The target was the glutaredoxin-like domain from Aliicoccus persicus: MKLNFYTRNNCMNCDDGEIQLALALEDYPDVIVEKIDIDTSDALLQKYMLEVPVVEHRGKVIQYGQIDFVTILEYVEKNI

The starting binder was a nanobody (VHH): QVQLVETGGGLVQAGGSLRLSCAASGSTSGIDLMGWFRQAPGKEREFVATINWIGGSTYYADSVKGRFTISRDNGKNMVYLQMHSLKPEDTAIYYCAARRRSPSGRGPAKIYWGQGTQVTVSS

Structure prediction before any mutation:
Amino acid sequence: MKLNFYTRNNCMNCDDGEIQLALALEDYPDVIVEKIDIDTSDALLQKYMLEVPVVEHRGKVIQYGQIDFVTILEYVEKNI
Amino acid sequence: QVQLVETGGGLVQAGGSLRLSCAASGSTSGIDLMGWFRQAPGKEREFVATINWIGGSTYYADSVKGRFTISRDNGKNMVYLQMHSLKPEDTAIYYCAARRRSPSGRGPAKIYWGQGTQVTVSS
């Protein structure tokens, strides 16, 4: 399983979301997280600038804006 | 197994205060995180606040920062949500949640949910 984590620098909710994502995945070391800085692409900025941080799996947004470990963990357990 | 029971919900006027309580029973020594979530009719469940059971660090939804405080009493296996400056948009069923780790450290931690307590804020 691979999750995309769309983020940017100087974003408190992004920093908090990364901590929450790590908490959710502590027991799932085989789940790969691709951390993607949206400031590297105009297309990513247009898509995600108002929503970061975003956790996405196979094109589906799991959670955005504020990430909590419970929501992510429940998704991972149902889809692994 | 962990059982969670929420109390303290009710009807309150806008600007008022409530304190929710969640009593944990069963194998509470394995709990490492607890929190509150809420769900209004026709909406998805929303994160409210979490507390790290061992370190005491807290995390809040932006919509409740400065108004709500999560706290714990390890001696009583209780977690609390102190709510101030309540608004009609805080109206929801509030659910307590706990993450419990296996004593062996093998296998994933499990999430346990309470049945919820209704909070209604009138204007």

The site comprised mainly helical target residues, from Asn13 to Glu26 and from Phe69 to Glu77, with adjoining loops at Asp27–Tyr28 and Gln66–Asp68. It combined hydrophobic side chains, including Leu23, Phe69, Val70 and Leu73, with several acidic ones, and the nanobody met it with its three CDRs and part of its framework. Numbering ran sequentially along each chain, without an antibody scheme. All structures and outcomes were computed rather than measured, so every statement about binding is a prediction. Each step was compared with the reference, the best design up to that point.

In step 1, Ala109Asp and Ile111Phe in CDR3 were expected to reduce affinity greatly. Binder Ala109 had made a backbone hydrogen bond to target Asp27, and Ile111 had rested against target Leu73. The variant could not be placed reliably, although an added carboxylate near Asp27 and a bulky ring beside Leu73 were both plausible liabilities. The starting design remained the reference.

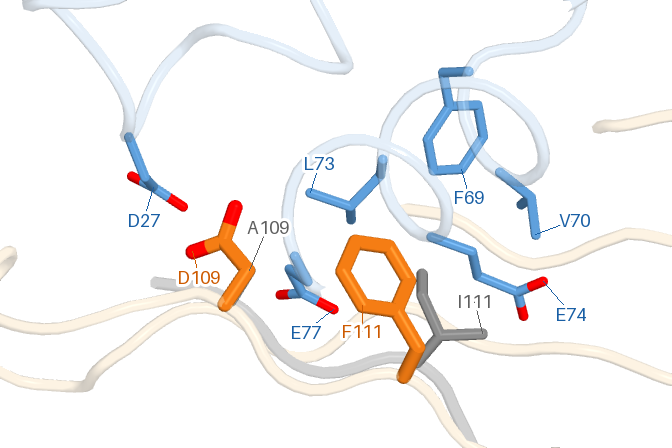
Ala109Asp and Ile111Phe laid onto the earlier pose, with old side chains gray, new ones orange, and target Asp27, Leu73 and nearby residues blue. Here and below, any dashes link polar atoms that lie close in one sampled model; a bond that most other predictions lack is treated as absent in the text.

Step 2 combined Asp32Ala in CDR1 with Arg106Ile in CDR3 and was expected to enhance affinity greatly. Position 32 made no lasting target contact in either form, while Ile106, replacing an unengaged arginine, only grazed target Asp27 and Pro29. Elsewhere, binder Phe37 and Thr50 gained packing against target Phe69, and Thr50 a hydrogen bond to target Gln20. Binder Asp62 lost its hydrogen bond to target Asn13, and Arg99 and Arg101 lost salt bridges to target Glu26 and Asp27, respectively. The changed residues' own contacts did not explain the gain, which may have reflected a resettling around Phe69. Both changes were carried forward.

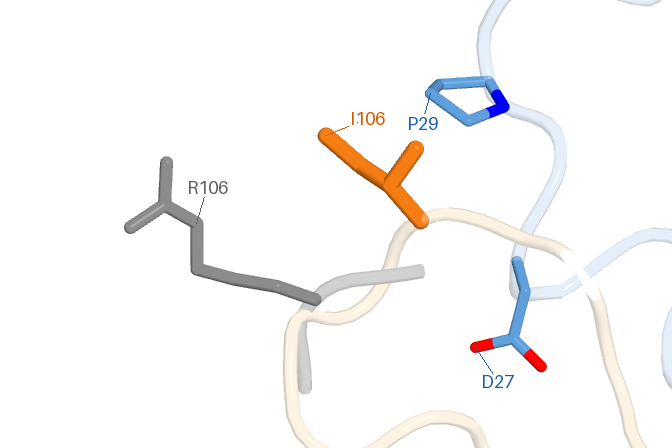
Arg106Ile beside target Asp27 and Pro29, with the old binder laid onto the new pose.

Leu33Pro and Ser102His, in step 3, were predicted to be harmful. Proline in CDR1 preserved the leucine's contacts with target Leu23 and Phe69, and histidine in CDR3 kept the serine's packing and backbone hydrogen bond with target Asp27. However, binder Phe37 left target Phe69, and Ala109 lost a backbone hydrogen bond to target Tyr28, suggesting an indirect cost. Neither change was kept.

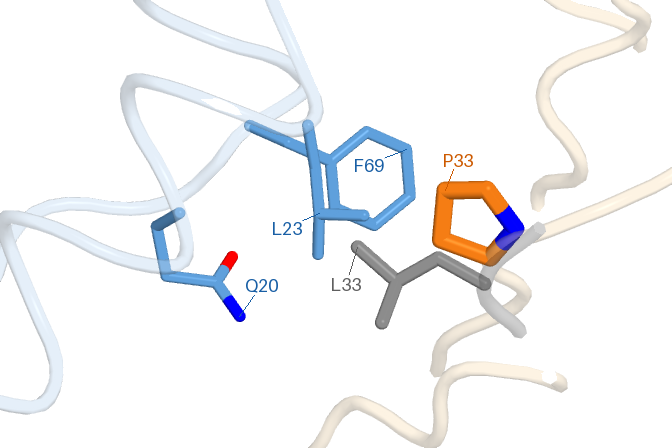
Leu33Pro with target Gln20, Leu23 and Phe69.

Step 4 introduced Tyr59Ala and Ala97Gly, which were predicted to be very harmful. In CDR2, Tyr59 had lain against target Asp16, Gln20 and Ile67 and hydrogen-bonded to the Ile67 backbone, whereas Ala97 in CDR3 had only brushed target Phe69. No dependable pose emerged. Loss of the ring seemed the likelier cause, though glycine might also have loosened CDR3, and the reference stood.

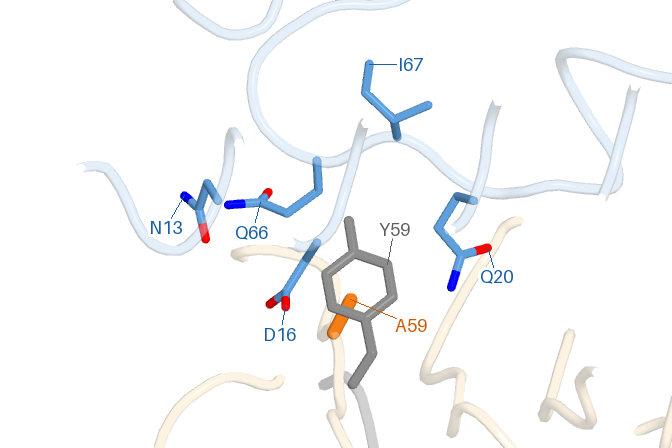
Tyr59Ala near target Asp16, Gln20 and Ile67.

In step 5, Asn52Tyr and Pro108Ser were predicted to be helpful. Asn52 in CDR2 had scarcely reached target Ile19 and Leu23; tyrosine packed against both and hydrogen-bonded to target Asp16 and Gln20. A ring tipped with a hydroxyl appeared well suited to this partly hydrophobic, partly polar helix face. In CDR3, Ser108 gave up the proline's faint contacts with target Tyr28 and Glu77, and neighbouring Ala109 lost its backbone hydrogen bonds to them. The contacts pointed to the tyrosine, but its effect was not isolated. Both changes entered the reference.

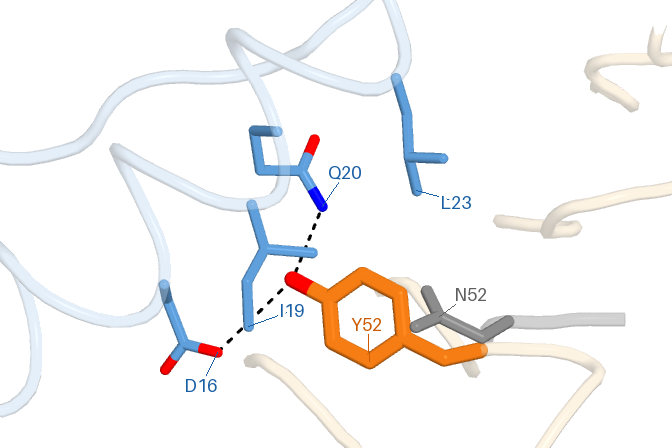
Asn52Tyr with target Asp16, Ile19, Gln20 and Leu23.

The pairing of Leu33Phe with Arg101Leu in step 6 was expected to reduce affinity sharply. Binder Leu33 had sat against target Leu23 and Phe69, and Arg101 in CDR3 had formed a salt bridge with target Glu26. Without a reliable model of the complex, crowding by the larger ring at position 33 remained only a possibility. The variant was discarded.

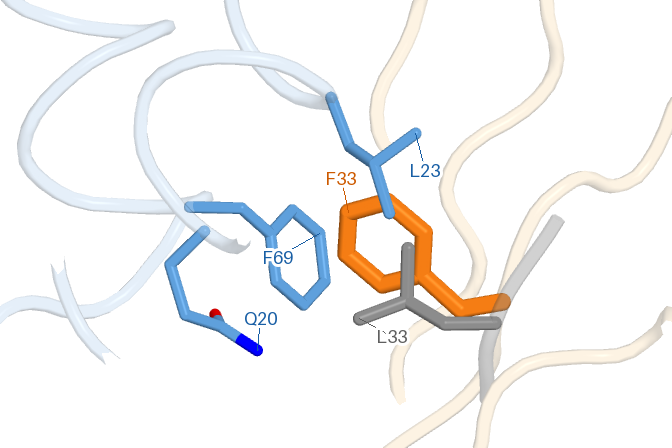
Leu33Phe beside target Gln20, Leu23 and Phe69.

Step 7, Arg99Met with Ser102Asn, was predicted to be strongly harmful. Arg99 in CDR3 had hydrogen-bonded to the backbone of target Leu23 and Ala24, formed a salt bridge with Asp27 and leaned on Phe69. Methionine packed against target Leu23, Ala24 and Phe69 but supplied none of the polar bonds, while Asn102 touched target Asp27 more lightly than serine had. Hydrophobic contact alone was probably a poor substitute for the guanidinium group. The reference was retained.

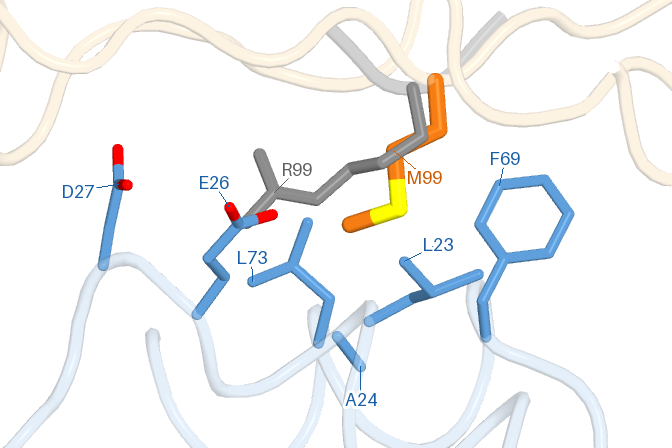
Arg99Met among target Leu23, Ala24, Asp27 and Phe69.

For Tyr59Asp and Arg99Lys, in step 8, a large reduction in affinity was expected. The variant had no trustworthy pose and was set aside. Aspartate would have replaced the ring's packing with a negative charge near target Asp16. Lysine conserved the positive charge, but probably could not bridge the target backbone and Asp27 as arginine had.

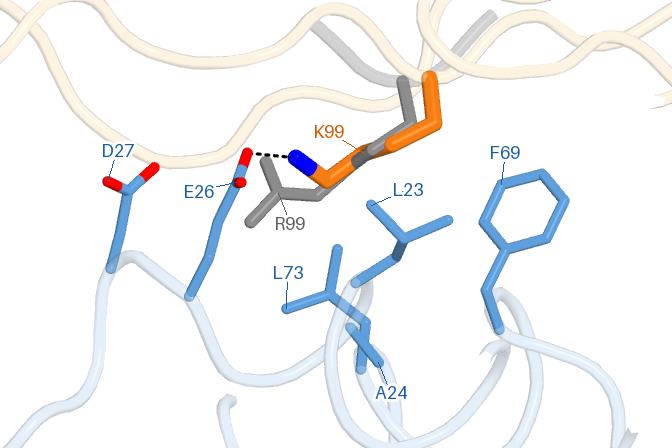
Arg99Lys among target Leu23, Ala24, Asp27 and Phe69.

Step 9 brought Arg101Leu together with Ser102Lys and was expected to enhance affinity. Leu101 surrendered the salt bridge to target Glu26 but still packed against that residue, and now reached target Leu23. Lys102 made a backbone hydrogen bond to target Asp27, where serine had simply packed, and binder Lys110 gained contacts with target Asp27, Tyr28 and Leu73. Broader packing along CDR3 may have outweighed the lost charge pair. Both changes were adopted, and the tolerance of Leu101 here made Leu33Phe the likelier problem in step 6.

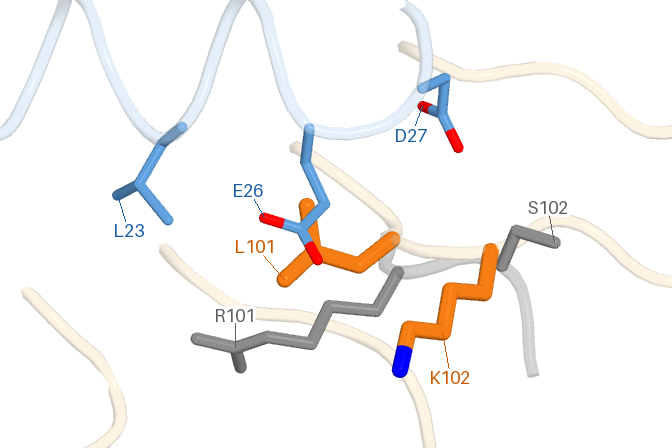
Arg101Leu and Ser102Lys with target Leu23, Glu26 and Asp27.

Leu33Ile and Thr58Ile, in step 10, were predicted to be harmful. Ile33 still met target Leu23 and Phe69, while Ile58 in CDR2 lost the threonine's marginal contact with target Asp16. Binder Lys102 exchanged its hydrogen bond to target Asp27 for packing, Ala109 also settled against Asp27, and Lys110 lost its packing with target Asp27 and Tyr28. The differently branched side chain at position 33 might have shifted CDR3, but the local contacts gave no clear explanation. Neither change was retained.

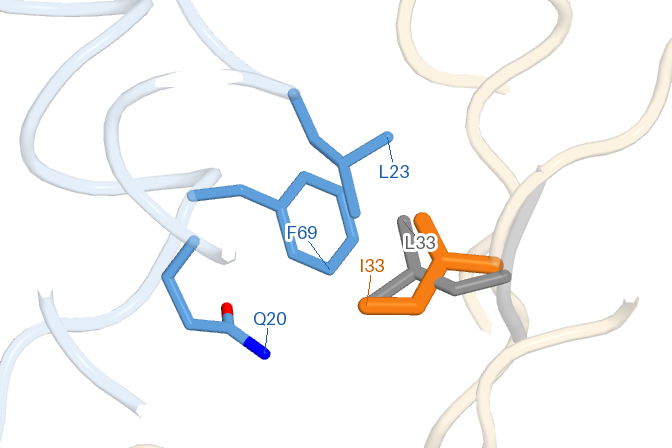
Leu33Ile with target Gln20, Leu23 and Phe69.

In step 11, Arg99Leu and Ile111Ala were expected to reduce affinity severely. Leucine could not reproduce the arginine's polar bonds, and alanine was probably too short to cover target Phe69, Val70 and Leu73 as Ile111 had. No convincing complex was obtained, and the reference was unchanged.

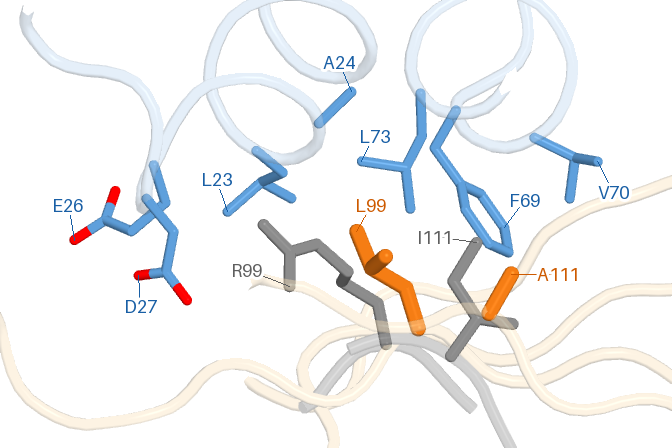
Arg99Leu and Ile111Ala near target Leu23, Asp27, Phe69, Val70 and Leu73.

Step 12 paired Arg99Lys with Leu101Gly and was expected to reduce affinity. Lys99 kept the hydrogen bond to the target Leu23 backbone and packed against Leu23 and Phe69, but lost the bond to Ala24 and formed its salt bridge with Glu26 instead of Asp27. Gly101 no longer reached target Leu23 and only skimmed Glu26. Binder Lys102 also lost its hydrogen bond to target Asp27 while gaining contact with Glu26. Lysine thus appeared to be a partial substitute, although its cost could not be separated from that of glycine. Both were dropped.

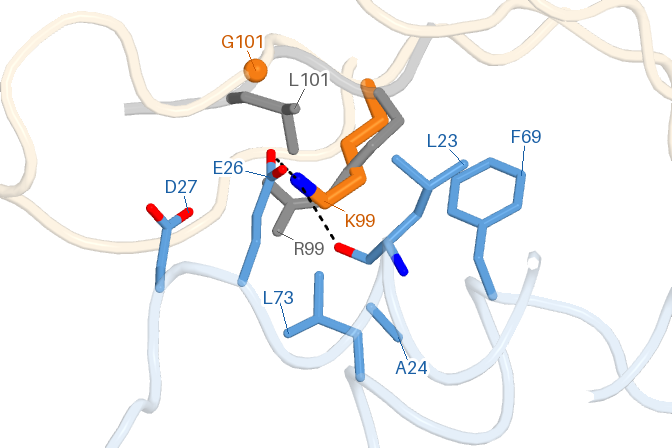
Arg99Lys and Leu101Gly near target Leu23, Ala24, Glu26 and Asp27.

Tyr59Val with Leu101Ile, in step 13, was predicted to be very harmful. Val59 retained contact only with target Asp16, losing Gln20 and Ile67, and Ile101 held target Glu26 but not Leu23. Hydrogen bonds from binder Asp62 to target Gln66 and from binder Lys102 to target Asp27 also disappeared. Both β-branched replacements seemed to lack the necessary reach, and the reference stood.

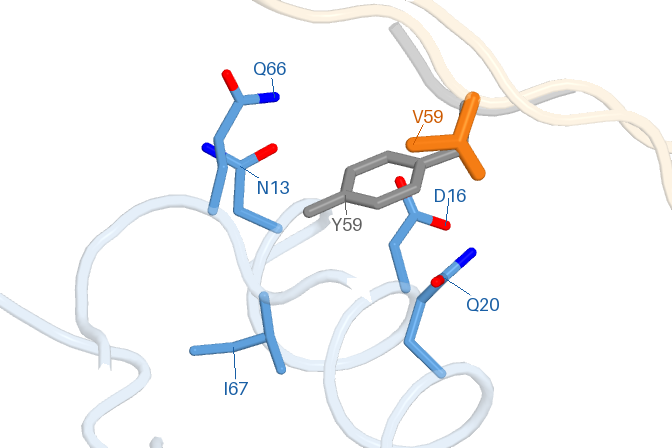
Tyr59Val near target Asp16, Gln20, Gln66 and Ile67.

Step 14 made Tyr52Phe and Thr58Ser, which were expected to reduce affinity greatly. The variant could not be positioned with confidence and was not kept. Phenylalanine lacked the hydroxyl for hydrogen bonding to target Asp16 and Gln20, whereas binder Thr58 had hardly touched Asp16. The missing hydroxyl was therefore the more plausible cause, though an effect of serine on CDR2 could not be excluded.

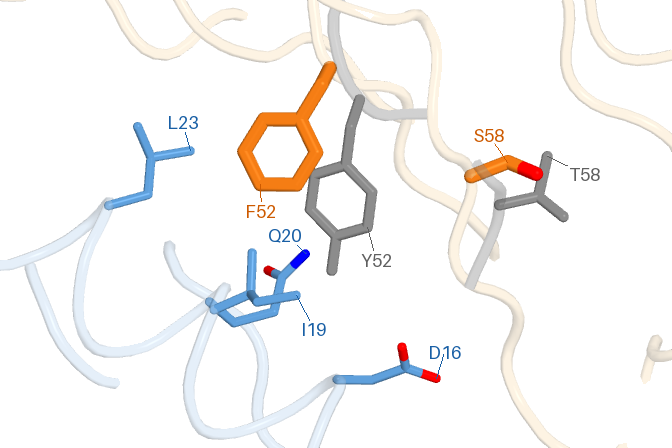
Tyr52Phe and Thr58Ser with target Asp16, Ile19, Gln20 and Leu23.

In step 15, Tyr59Phe and Arg99Tyr were predicted to be highly harmful. Phe59 kept a ring but offered no hydroxyl to the target Ile67 backbone, and a rigid, neutral Tyr99 could not form the salt bridge to target Asp27. With no reliable pose, either loss could have been responsible. Neither change went forward.

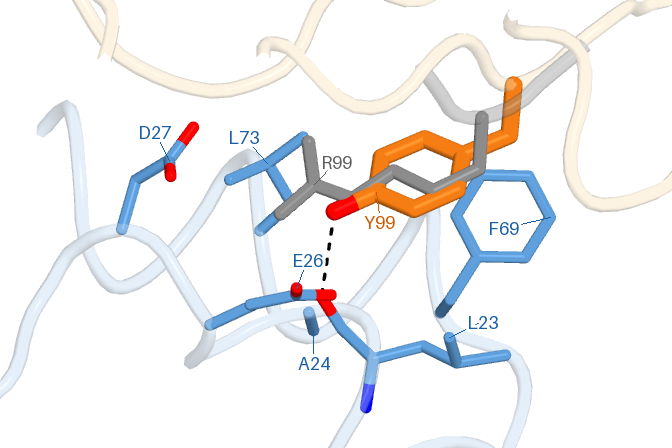
Arg99Tyr among target Leu23, Ala24, Asp27 and Phe69.

From Leu33Gly and Arg99His, in step 16, a steep reduction in affinity was expected. Glycine removed the side chain that had covered target Leu23 and Phe69, and histidine, shorter than arginine and mostly uncharged, was unlikely to span the target backbone and Asp27. The binding geometry was left uncertain, and the reference was kept.

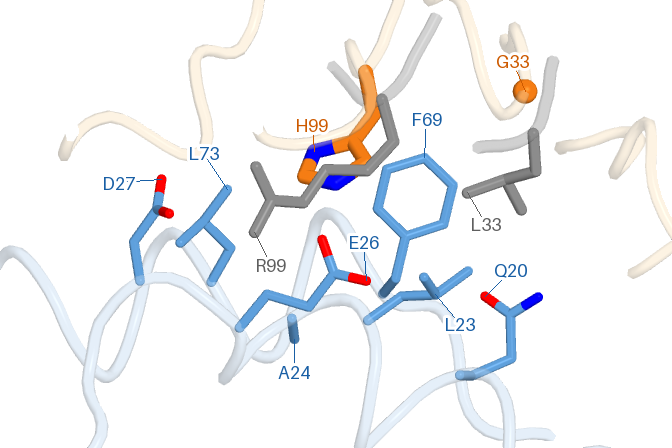
Leu33Gly and Arg99His near target Leu23, Ala24, Asp27 and Phe69.

Step 17, Tyr52Arg with Tyr59Arg, was predicted to be severely harmful. Although both binder positions lay beside target Asp16, the added positive charges produced no credible complex. Flexible arginines presumably could not replace the rings' packing against target Ile19, Gln20, Leu23 and Ile67, and the variant was rejected.

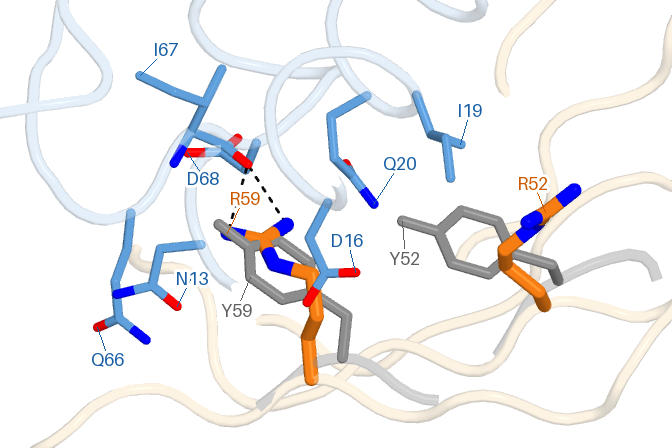
Tyr52Arg and Tyr59Arg near target Asp16, Ile19, Gln20 and Ile67.

The best design overall was that of step 9, carrying Asp32Ala, Asn52Tyr, Arg101Leu, Ser102Lys, Arg106Ile and Pro108Ser. Its interface was modelled with confidence, and its predicted binding was far better than that of the starting design.

Its sequence was: QVQLVETGGGLVQAGGSLRLSCAASGSTSGIALMGWFRQAPGKEREFVATIYWIGGSTYYADSVKGRFTISRDNGKNMVYLQMHSLKPEDTAIYYCAARRLKPSGIGSAKIYWGQGTQVTVSS

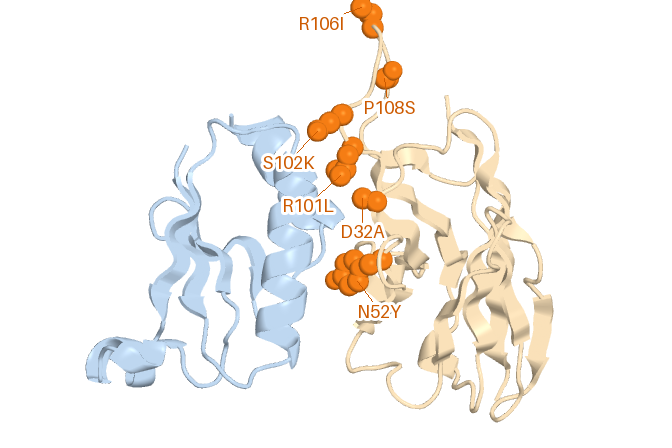
The whole final complex, with the target pale blue, the binder pale orange and side chains that differ from the start as orange spheres.

Taken together, the predictions favoured a binder that covered the target's hydrophobic residues while hydrogen-bonding around them. In CDR2 this meant tyrosines at 52 and 59, supplying both rings and hydroxyls along target Asp16, Gln20 and Ile67. In CDR3 it meant arginine at 99, linking the backbone of target Leu23 and Ala24 with Asp27 while resting on Phe69. Binder Leu33, Leu101 (introduced with Lys102) and Ile111 provided aliphatic cover for target Leu23, Phe69, Val70 and Leu73. Framework Phe37, Phe47 and Trp113 packed around target Asp68 to Val70, and binder Arg45 and Lys110 paired with target Glu74 and Glu77, although none of these was varied. Binder Ala32 and Ile106 were favoured together despite making little contact.

Because changes came in pairs, the preferences at single positions remained inferences. Within that limit, the predictions argued against replacing binder Tyr52, Tyr59 or Arg99, even conservatively, against altering the size or shape of Leu33 or Ile111, and against placing acidic side chains beside target Asp16 or Asp27.